Scientist: The target is the NIF system FeS cluster assembly NifU C-terminal domain-containing protein from Nitrospirota.

Target sequence, whose residues take no prefix: MLPHVKMIYMEKPSAEQATEEKIREIIDSLQCVLTKHDSCAEFIEFKDNTAVIFCGGPCKNCDNRCIEEAIKGRFPDLEVIIS

Starting antibody Fv, numbered sequentially along its heavy (H:) and light (L:) chains: VH: QVQLVQSGAEVKKPGASVKVSCKASGYTSTKSLSHWVRQAPGQGLEWVGWIVFKVPTVFYAQKFRGRVTMTRDTSISTAYMELSRLRSDDTAVYYCAREDASLKYGALAYWGRGTLVTVSS VL: QAVLTQPPSVSGAPGQRVTISCTGSSSNDGFRNFVHWYQQLPGTAPKLLIYGDDDRPSGVPDRFSGSKSGTSASLAITGLQAEDEADYYCQSRDRKRFEYVFGGGTQLTVL

Predicted starting complex, target first:
Amino acid sequence: MLPHVKMIYMEKPSAEQATEEKIREIIDSLQCVLTKHDSCAEFIEFKDNTAVIFCGGPCKNCDNRCIEEAIKGRFPDLEVIIS
Amino acid sequence: QVQLVQSGAEVKKPGASVKVSCKASGYTSTKSLSHWVRQAPGQGLEWVGWIVFKVPTVFYAQKFRGRVTMTRDTSISTAYMELSRLRSDDTAVYYCAREDASLKYGALAYWGRGTLVTVSS
Amino acid sequence: QAVLTQPPSVSGAPGQRVTISCTGSSSNDGFRNFVHWYQQLPGTAPKLLIYGDDDRPSGVPDRFSGSKSGTSASLAITGLQAEDEADYYCQSRDRKRFEYVFGGGTQLTVL
């Protein structure tokens, strides 16, 4: 196998990996709001067009829909499951 | 009306494995989490882990990692928990429980009646 | 590792009010998550009683109520009835381990 061909192939992320990176980026962009509400979010897994996110926090007035809405705003057809 | 119907009681020897099933009826959402919770005789509730029906994504309590496997069969709305290398202190009633997405916050809204697993030599 | 501490037992007479406490152990995680409460009648599976600190699911009488302040949550039962004799568990989450955690349980006796 030629090194050039192998390196090009191995350096290109899959569509799932690229989507996962964008989901992580979206979660990171919400950290200021999450911290203000004493809340947290952690990416668990993205598979089969479904993102599974852990969310913790004490606030009923905090709407975890911000996380789902932000992800679906970028990926409207993606299923979001919040643990 | 959600009902969770679990498989029958099991008697096992130390070192064996057990696989418990939990069939949901009346509501078939694949988006909710299915949980397993055990209770040793005279003891409190202990969370084992969860599985997402739609994907499967699993998450196990640290105590059970390496010994527990959770699976599902979406075609028959059934979740499974397998616990390997059984010890006498794994003797417990094993409950399946499910969240209700409309309630939010991770509460366990629906419970099976439990499956007694007895591990004895 | 979050630990939820409950008193092992409480008691009350019919018609009285009792409370059951649930105290989180970790200052890092404290009760920085919702607390849920379950009733387990003798020989039966647990039943969800209170969710999200203070909400009642349909079918649960309003004499059951929940509250949370700081690192402590509380289940209150007013108008105590004989059929309330059961074990009660609080449940929350460990934000560091992403786990679900139950309290040790409280046995309620109605005298």

All structures and shifts in binding here come from computation rather than measurement.

The first change is L:R95L, in CDR-L3. The arginine hydrogen-bonds to the D38 backbone and rests against S39 and C40. Is this variant going to bind worse?

Colleague: No, about equally, by prediction, so the baseline stays. Leucine loses the hydrogen bond but touches C40 and F54, and that hydrophobic contact may compensate.

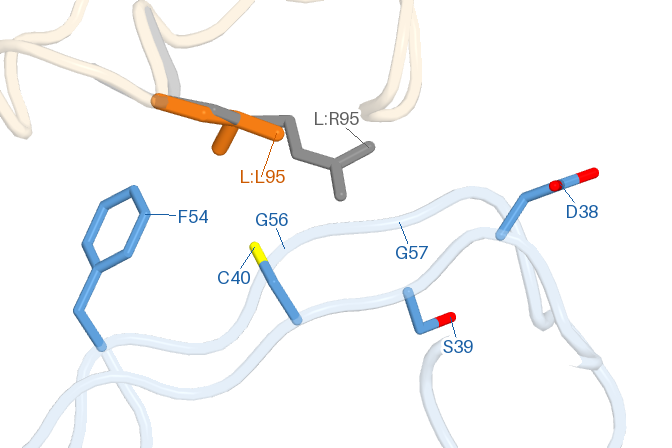
L:R95L near D38, C40 and F54, with the old side chain gray, the new one orange and target residues blue. In every panel, a dashed line is a polar contact in that particular model; the description keeps to bonds found in a majority of the models.

Scientist: Nearby, L:R93 lies against F54 and hydrogen-bonds to the backbones of C55 and S83. What is the expected effect of L:R93Y?

Colleague: It is expected to diminish binding greatly. No reliable pose emerges, but tyrosine probably cannot reproduce the way arginine donates hydrogen bonds to separate stretches of backbone.

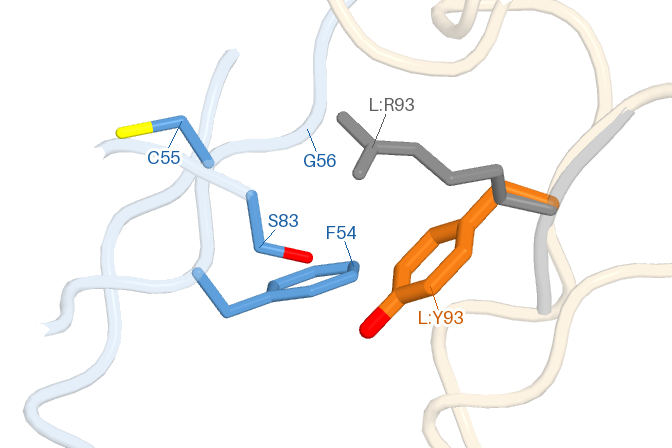
L:R93Y laid onto the earlier pose, beside F54, C55 and S83.

Scientist: In CDR-L1, L:R32 touches and salt-bridges D38, while its backbone bonds to that of G57. How does L:R32L alter the interaction?

Colleague: The predicted interaction is diminished. The new contacts are uncertain, though losing the positive partner for D38 is a likely cause.

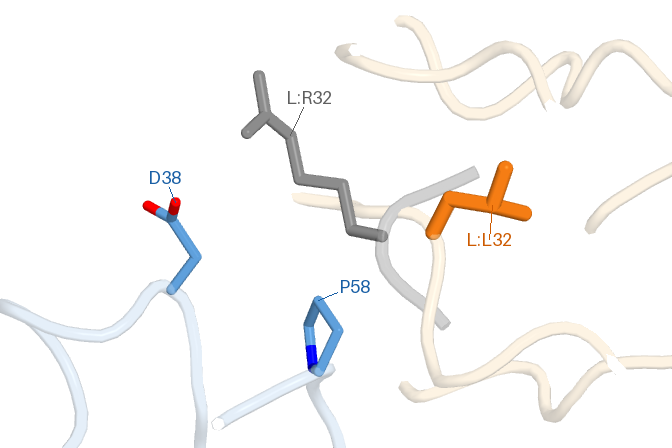
L:R32L with D38 and P58.

Scientist: H:T57, in CDR-H2, hydrogen-bonds to E45 and sits against it and V52. Were the binder to carry H:T57E, how would it fare?

Colleague: Likely far worse than the baseline. Its placement is unresolved, but a carboxylate beside E45 would presumably be repelled where threonine makes a hydrogen bond.

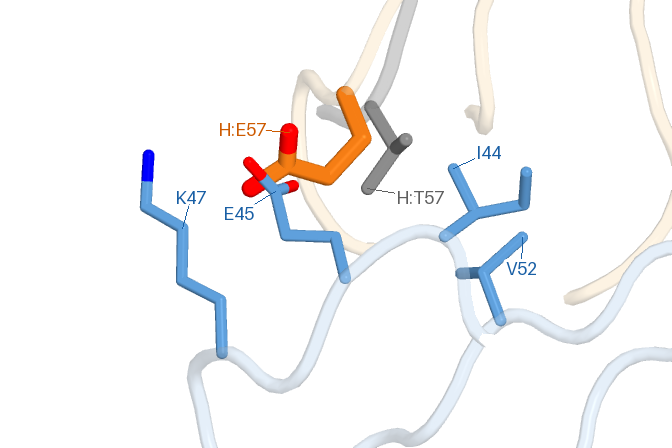
H:T57E laid onto the earlier pose, near E45, K47 and V52.

Scientist: If L:R95Y went in, replacing the arginine that meets D38, S39 and C40, would the complex be more or less stable?

Colleague: Less stable, the prediction says, with no dependable structure. Since leucine is tolerated, the rigid aromatic ring may simply fit this space poorly.

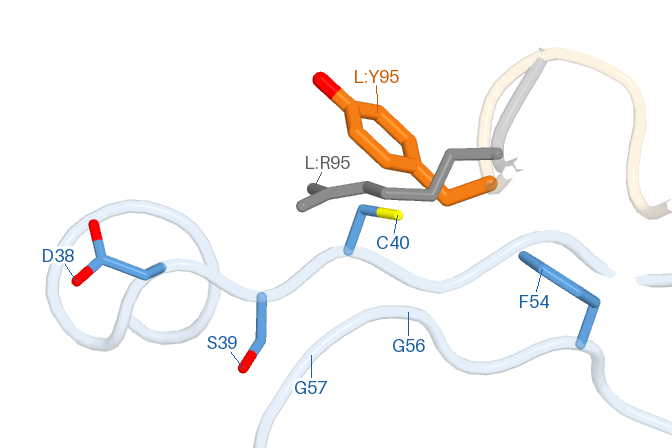
L:R95Y among D38, S39, C40 and F54.

Scientist: L:F34, in CDR-L1, lies along P58, C59 and K60. Is the binder worse after L:F34Y?

Colleague: Yes, it is predicted to bind worse. The geometry is unclear, but the added hydroxyl may crowd this target loop or be buried without a partner.

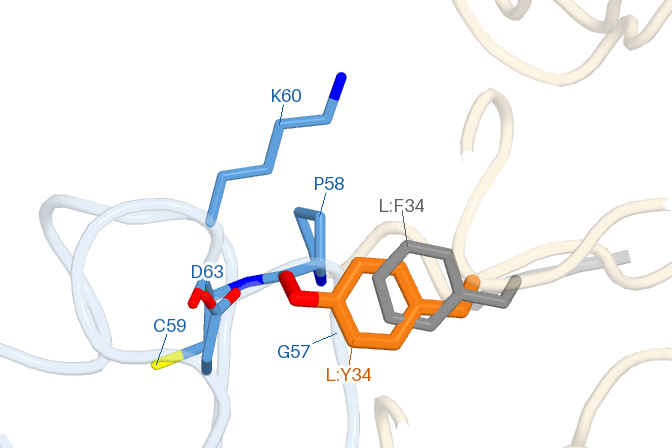
L:F34Y beside P58, C59 and K60.

Scientist: Its neighbor L:N33 hydrogen-bonds to the G57 backbone. Is the L:N33D variant going to bind worse?

Colleague: No, better, by prediction, and it becomes the baseline. Aspartate keeps the G57 bond, and L:R95 gains contact with G56. The carboxylate may be a stronger acceptor, or may help position the nearby binder arginines.

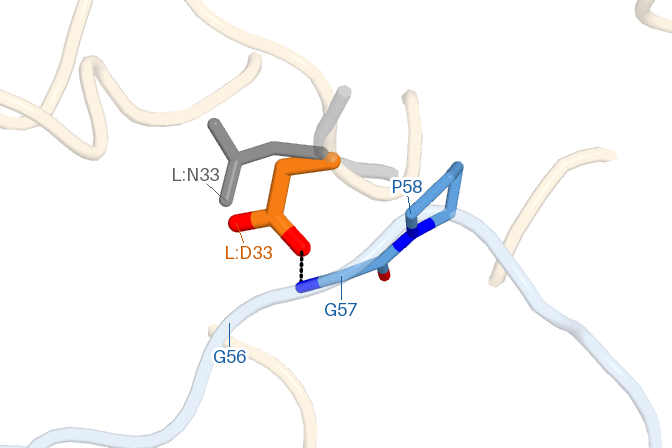
L:N33D with G56, G57 and P58.

Scientist: In this baseline, L:R32 still salt-bridges D38. What effect is expected from L:R32L now?

Colleague: It is expected to diminish binding sharply, again without a trustworthy pose. Losses on both backgrounds suggest that the charge pair with D38 matters.

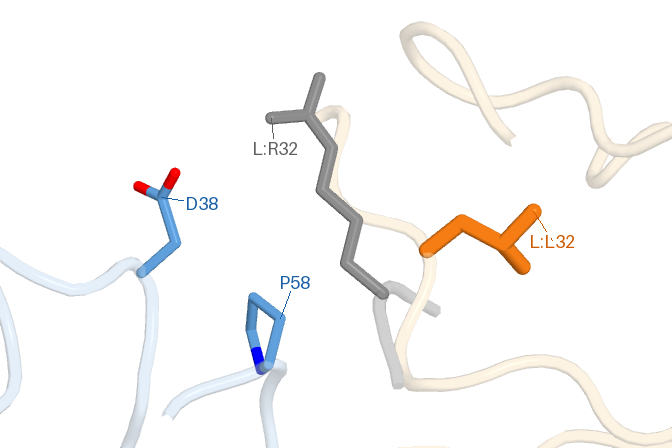
L:R32L shown beside D38 and P58.

Scientist: L:R95 now salt-bridges D38, bonds to its backbone, and touches S39, C40 and G56. How does L:R95G alter the interaction?

Colleague: The computed interaction is greatly diminished, and the binder cannot be placed with confidence. Unlike leucine, glycine leaves nothing to fill the space, and it may also loosen the loop.

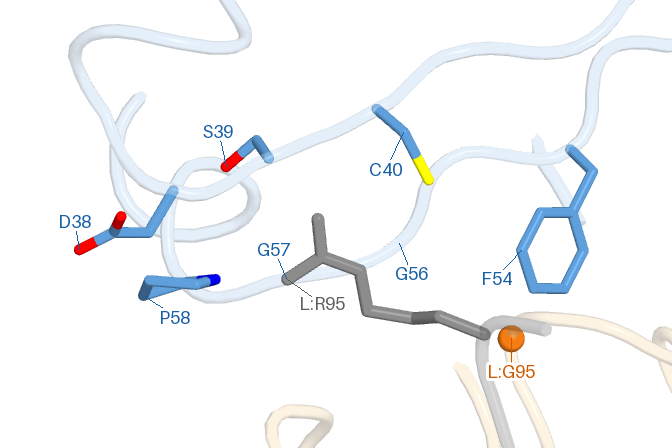
L:R95G near D38, S39, C40 and G56.

Scientist: H:T57 still meets E45 and V52. How would a binder carrying H:T57K fare?

Colleague: Likely worse than the baseline. Lysine touches I44 and E45 without forming a salt bridge, and gives up the hydrogen bond and V52. Elsewhere, H:Y105 and L:F98 gain contacts, but L:F34 leaves C59, and the bridges from L:D55 to K60 and L:R95 to D38 disappear. The long side chain may shift the whole binder.

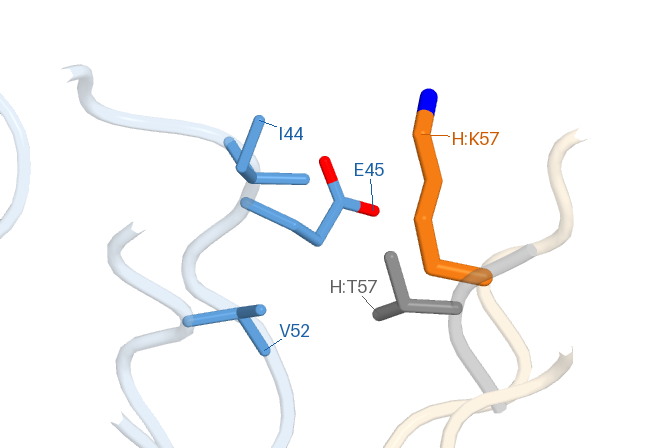
H:T57K with I44, E45 and V52.

Scientist: If H:T57N went in at that same spot by E45 and V52, would the complex be more or less stable?

Colleague: Less stable, as modelled. Asparagine keeps the E45 hydrogen bond and touches T50 and V52. Despite gains at I44, however, CDR-L1 loses its D38 salt bridge, its G57 hydrogen bond and its contact with K60. Threonine's compact, branched shape seems to matter along with its hydrogen bond.

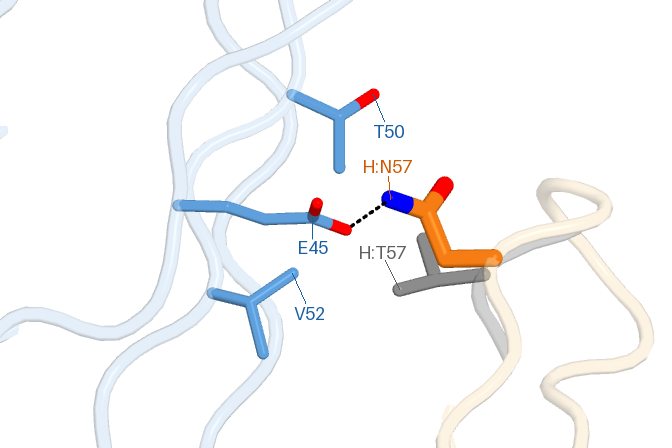
H:T57N near E45, T50 and V52, with the old binder laid onto the new pose.

Scientist: L:D54, in CDR-L2, forms a salt bridge with K60. Is the binder worse after L:D54W?

Colleague: Yes, predicted binding is worse. There is no settled pose to inspect, but the bulky, neutral ring probably cannot make up for the lost charge pair.

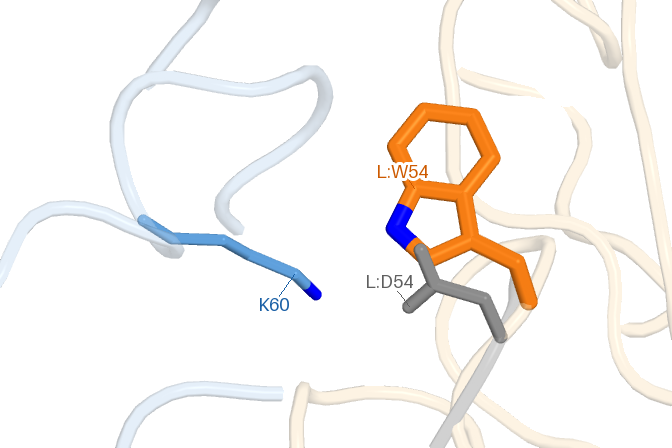
L:D54W beside K60.

Scientist: L:Y100, in CDR-L3, only grazes S83. Is the L:Y100W variant going to bind worse?

Colleague: No, it is predicted to bind better, and the change joins L:N33D in the baseline. Tryptophan contacts F54, so its larger ring plausibly reaches hydrophobic surface that tyrosine misses.

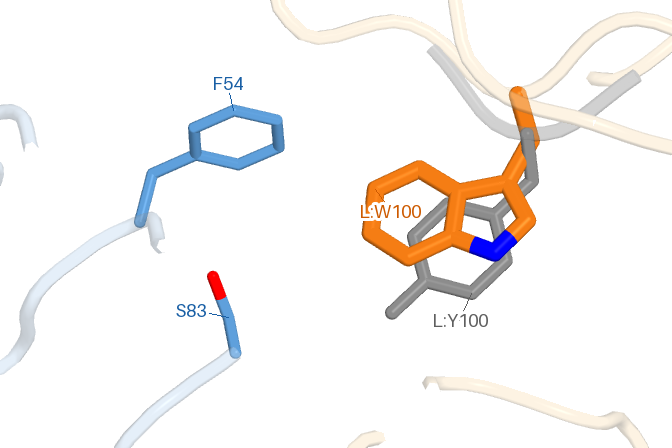
L:Y100W with F54 and S83.

Scientist: H:V58, in CDR-H2, has no consistent contact with the target. What is the expected effect of H:V58T?

Colleague: It is expected to diminish binding. Threonine makes no lasting contact either. The E79 salt bridge passes from H:K31 to H:K54, and L:R95 leaves S39, but these shifts do not clearly explain the loss.

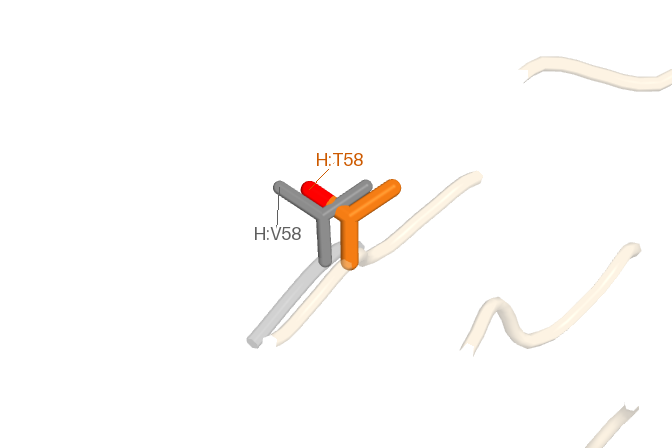
H:V58T, with no target residue close enough to draw.

Scientist: L:F98, in CDR-L3, rests against E42 and F54. How does L:F98M alter the interaction?

Colleague: The predicted interaction is enhanced, and the change is carried forward. Methionine keeps the same partners, while H:V52 gains contact with I81 and H:K54 bridges to E79. A flexible side chain may let the heavy chain settle more comfortably.

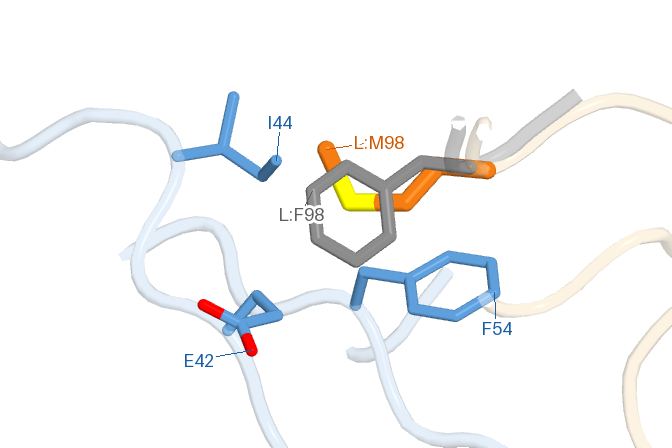
L:F98M among E42, I44 and F54.

Scientist: H:K104, in CDR-H3, just brushes K60. Were the binder to carry H:K104G, how would it fare?

Colleague: Likely on par with the baseline, which stays as it is. Glycine has no persistent contact, and the bridge from H:K54 to E79 drops out. The lysine at H:104 apparently contributes little.

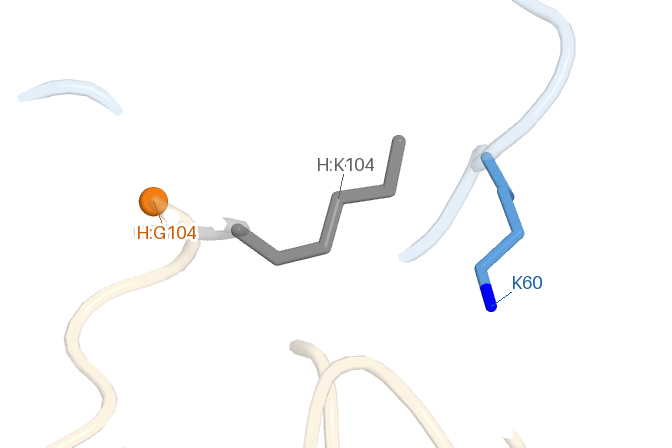
H:K104G near K60.

Scientist: H:L33, in CDR-H1, touches S83. If H:L33Y went in, would the complex be more or less stable?

Colleague: Less stable, by prediction. Tyrosine keeps S83, adds I81 and hydrogen-bonds to the I53 backbone, so the contacts do not explain the result. Accommodating the ring may carry a hidden cost.

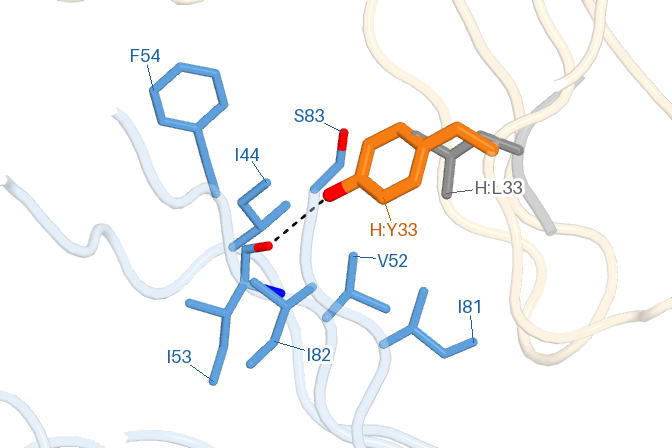
H:L33Y with I53, I81 and S83.

Scientist: L:M98 sits against E42 and F54. Is the binder worse after L:M98K?

Colleague: Yes, it is predicted to bind worse. Lysine keeps those contacts, adds I44 and salt-bridges E42, while L:W100 reaches S83. Stripping water from a charge beside F54 and I44 may cost more than the bridge returns.

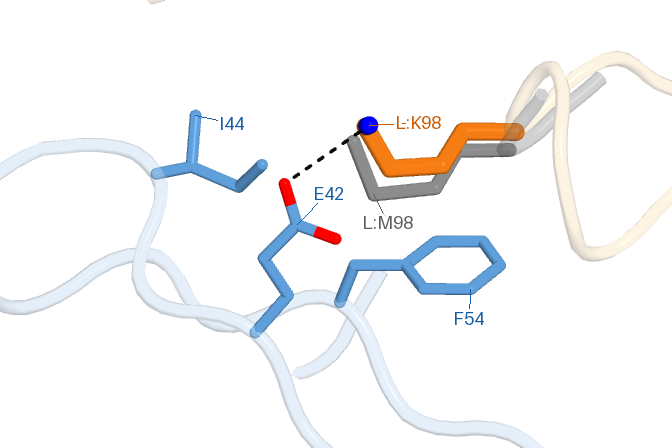
L:M98K beside E42, I44 and F54.

Scientist: Which design comes out best overall?

Colleague: The one carrying L:N33D/L:F98M/L:Y100W. It is predicted to bind far better than the start, with moderate confidence in the modelled interface.

Its sequence is: VH: QVQLVQSGAEVKKPGASVKVSCKASGYTSTKSLSHWVRQAPGQGLEWVGWIVFKVPTVFYAQKFRGRVTMTRDTSISTAYMELSRLRSDDTAVYYCAREDASLKYGALAYWGRGTLVTVSS VL: QAVLTQPPSVSGAPGQRVTISCTGSSSNDGFRDFVHWYQQLPGTAPKLLIYGDDDRPSGVPDRFSGSKSGTSASLAITGLQAEDEADYYCQSRDRKRMEWVFGGGTQLTVL

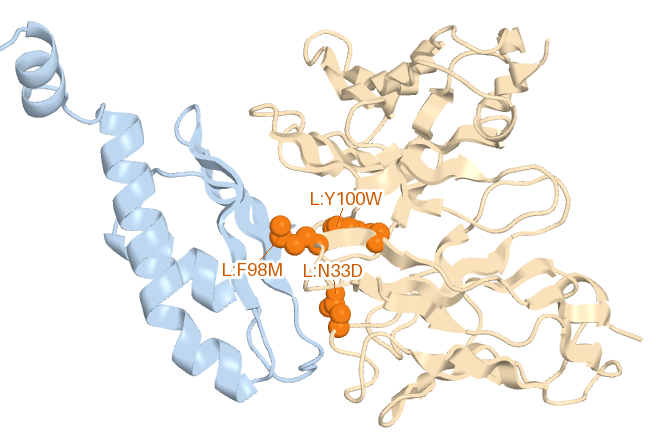
The whole final complex, with the target pale blue, the binder pale orange and the side chains of L:N33D/L:F98M/L:Y100W as orange spheres.

Scientist: What does this target want from a binder?

Colleague: Around F54, the predictions favor a large aromatic at L:100, a flexible nonpolar side chain at L:98, and arginine at L:93 to bond with the neighboring backbone. Along the target's loops, they favor arginine at L:32 for D38, aspartate at L:33 for the G57 backbone, phenylalanine at L:34 against P58 to K60, and aspartate at L:54 for K60. Position L:95 takes arginine or leucine, but glycine and tyrosine are disfavored. On the heavy chain, threonine at H:57 suits E45 and V52, and H:L33 and H:V58 are best kept.

The predictions argue against removing the charges at L:32 and L:54, enlarging H:57, L:34 or H:33, and putting lysine at L:98. An added hydrogen bond or salt bridge does not by itself improve predicted binding, probably because the side chain must also fit its surroundings.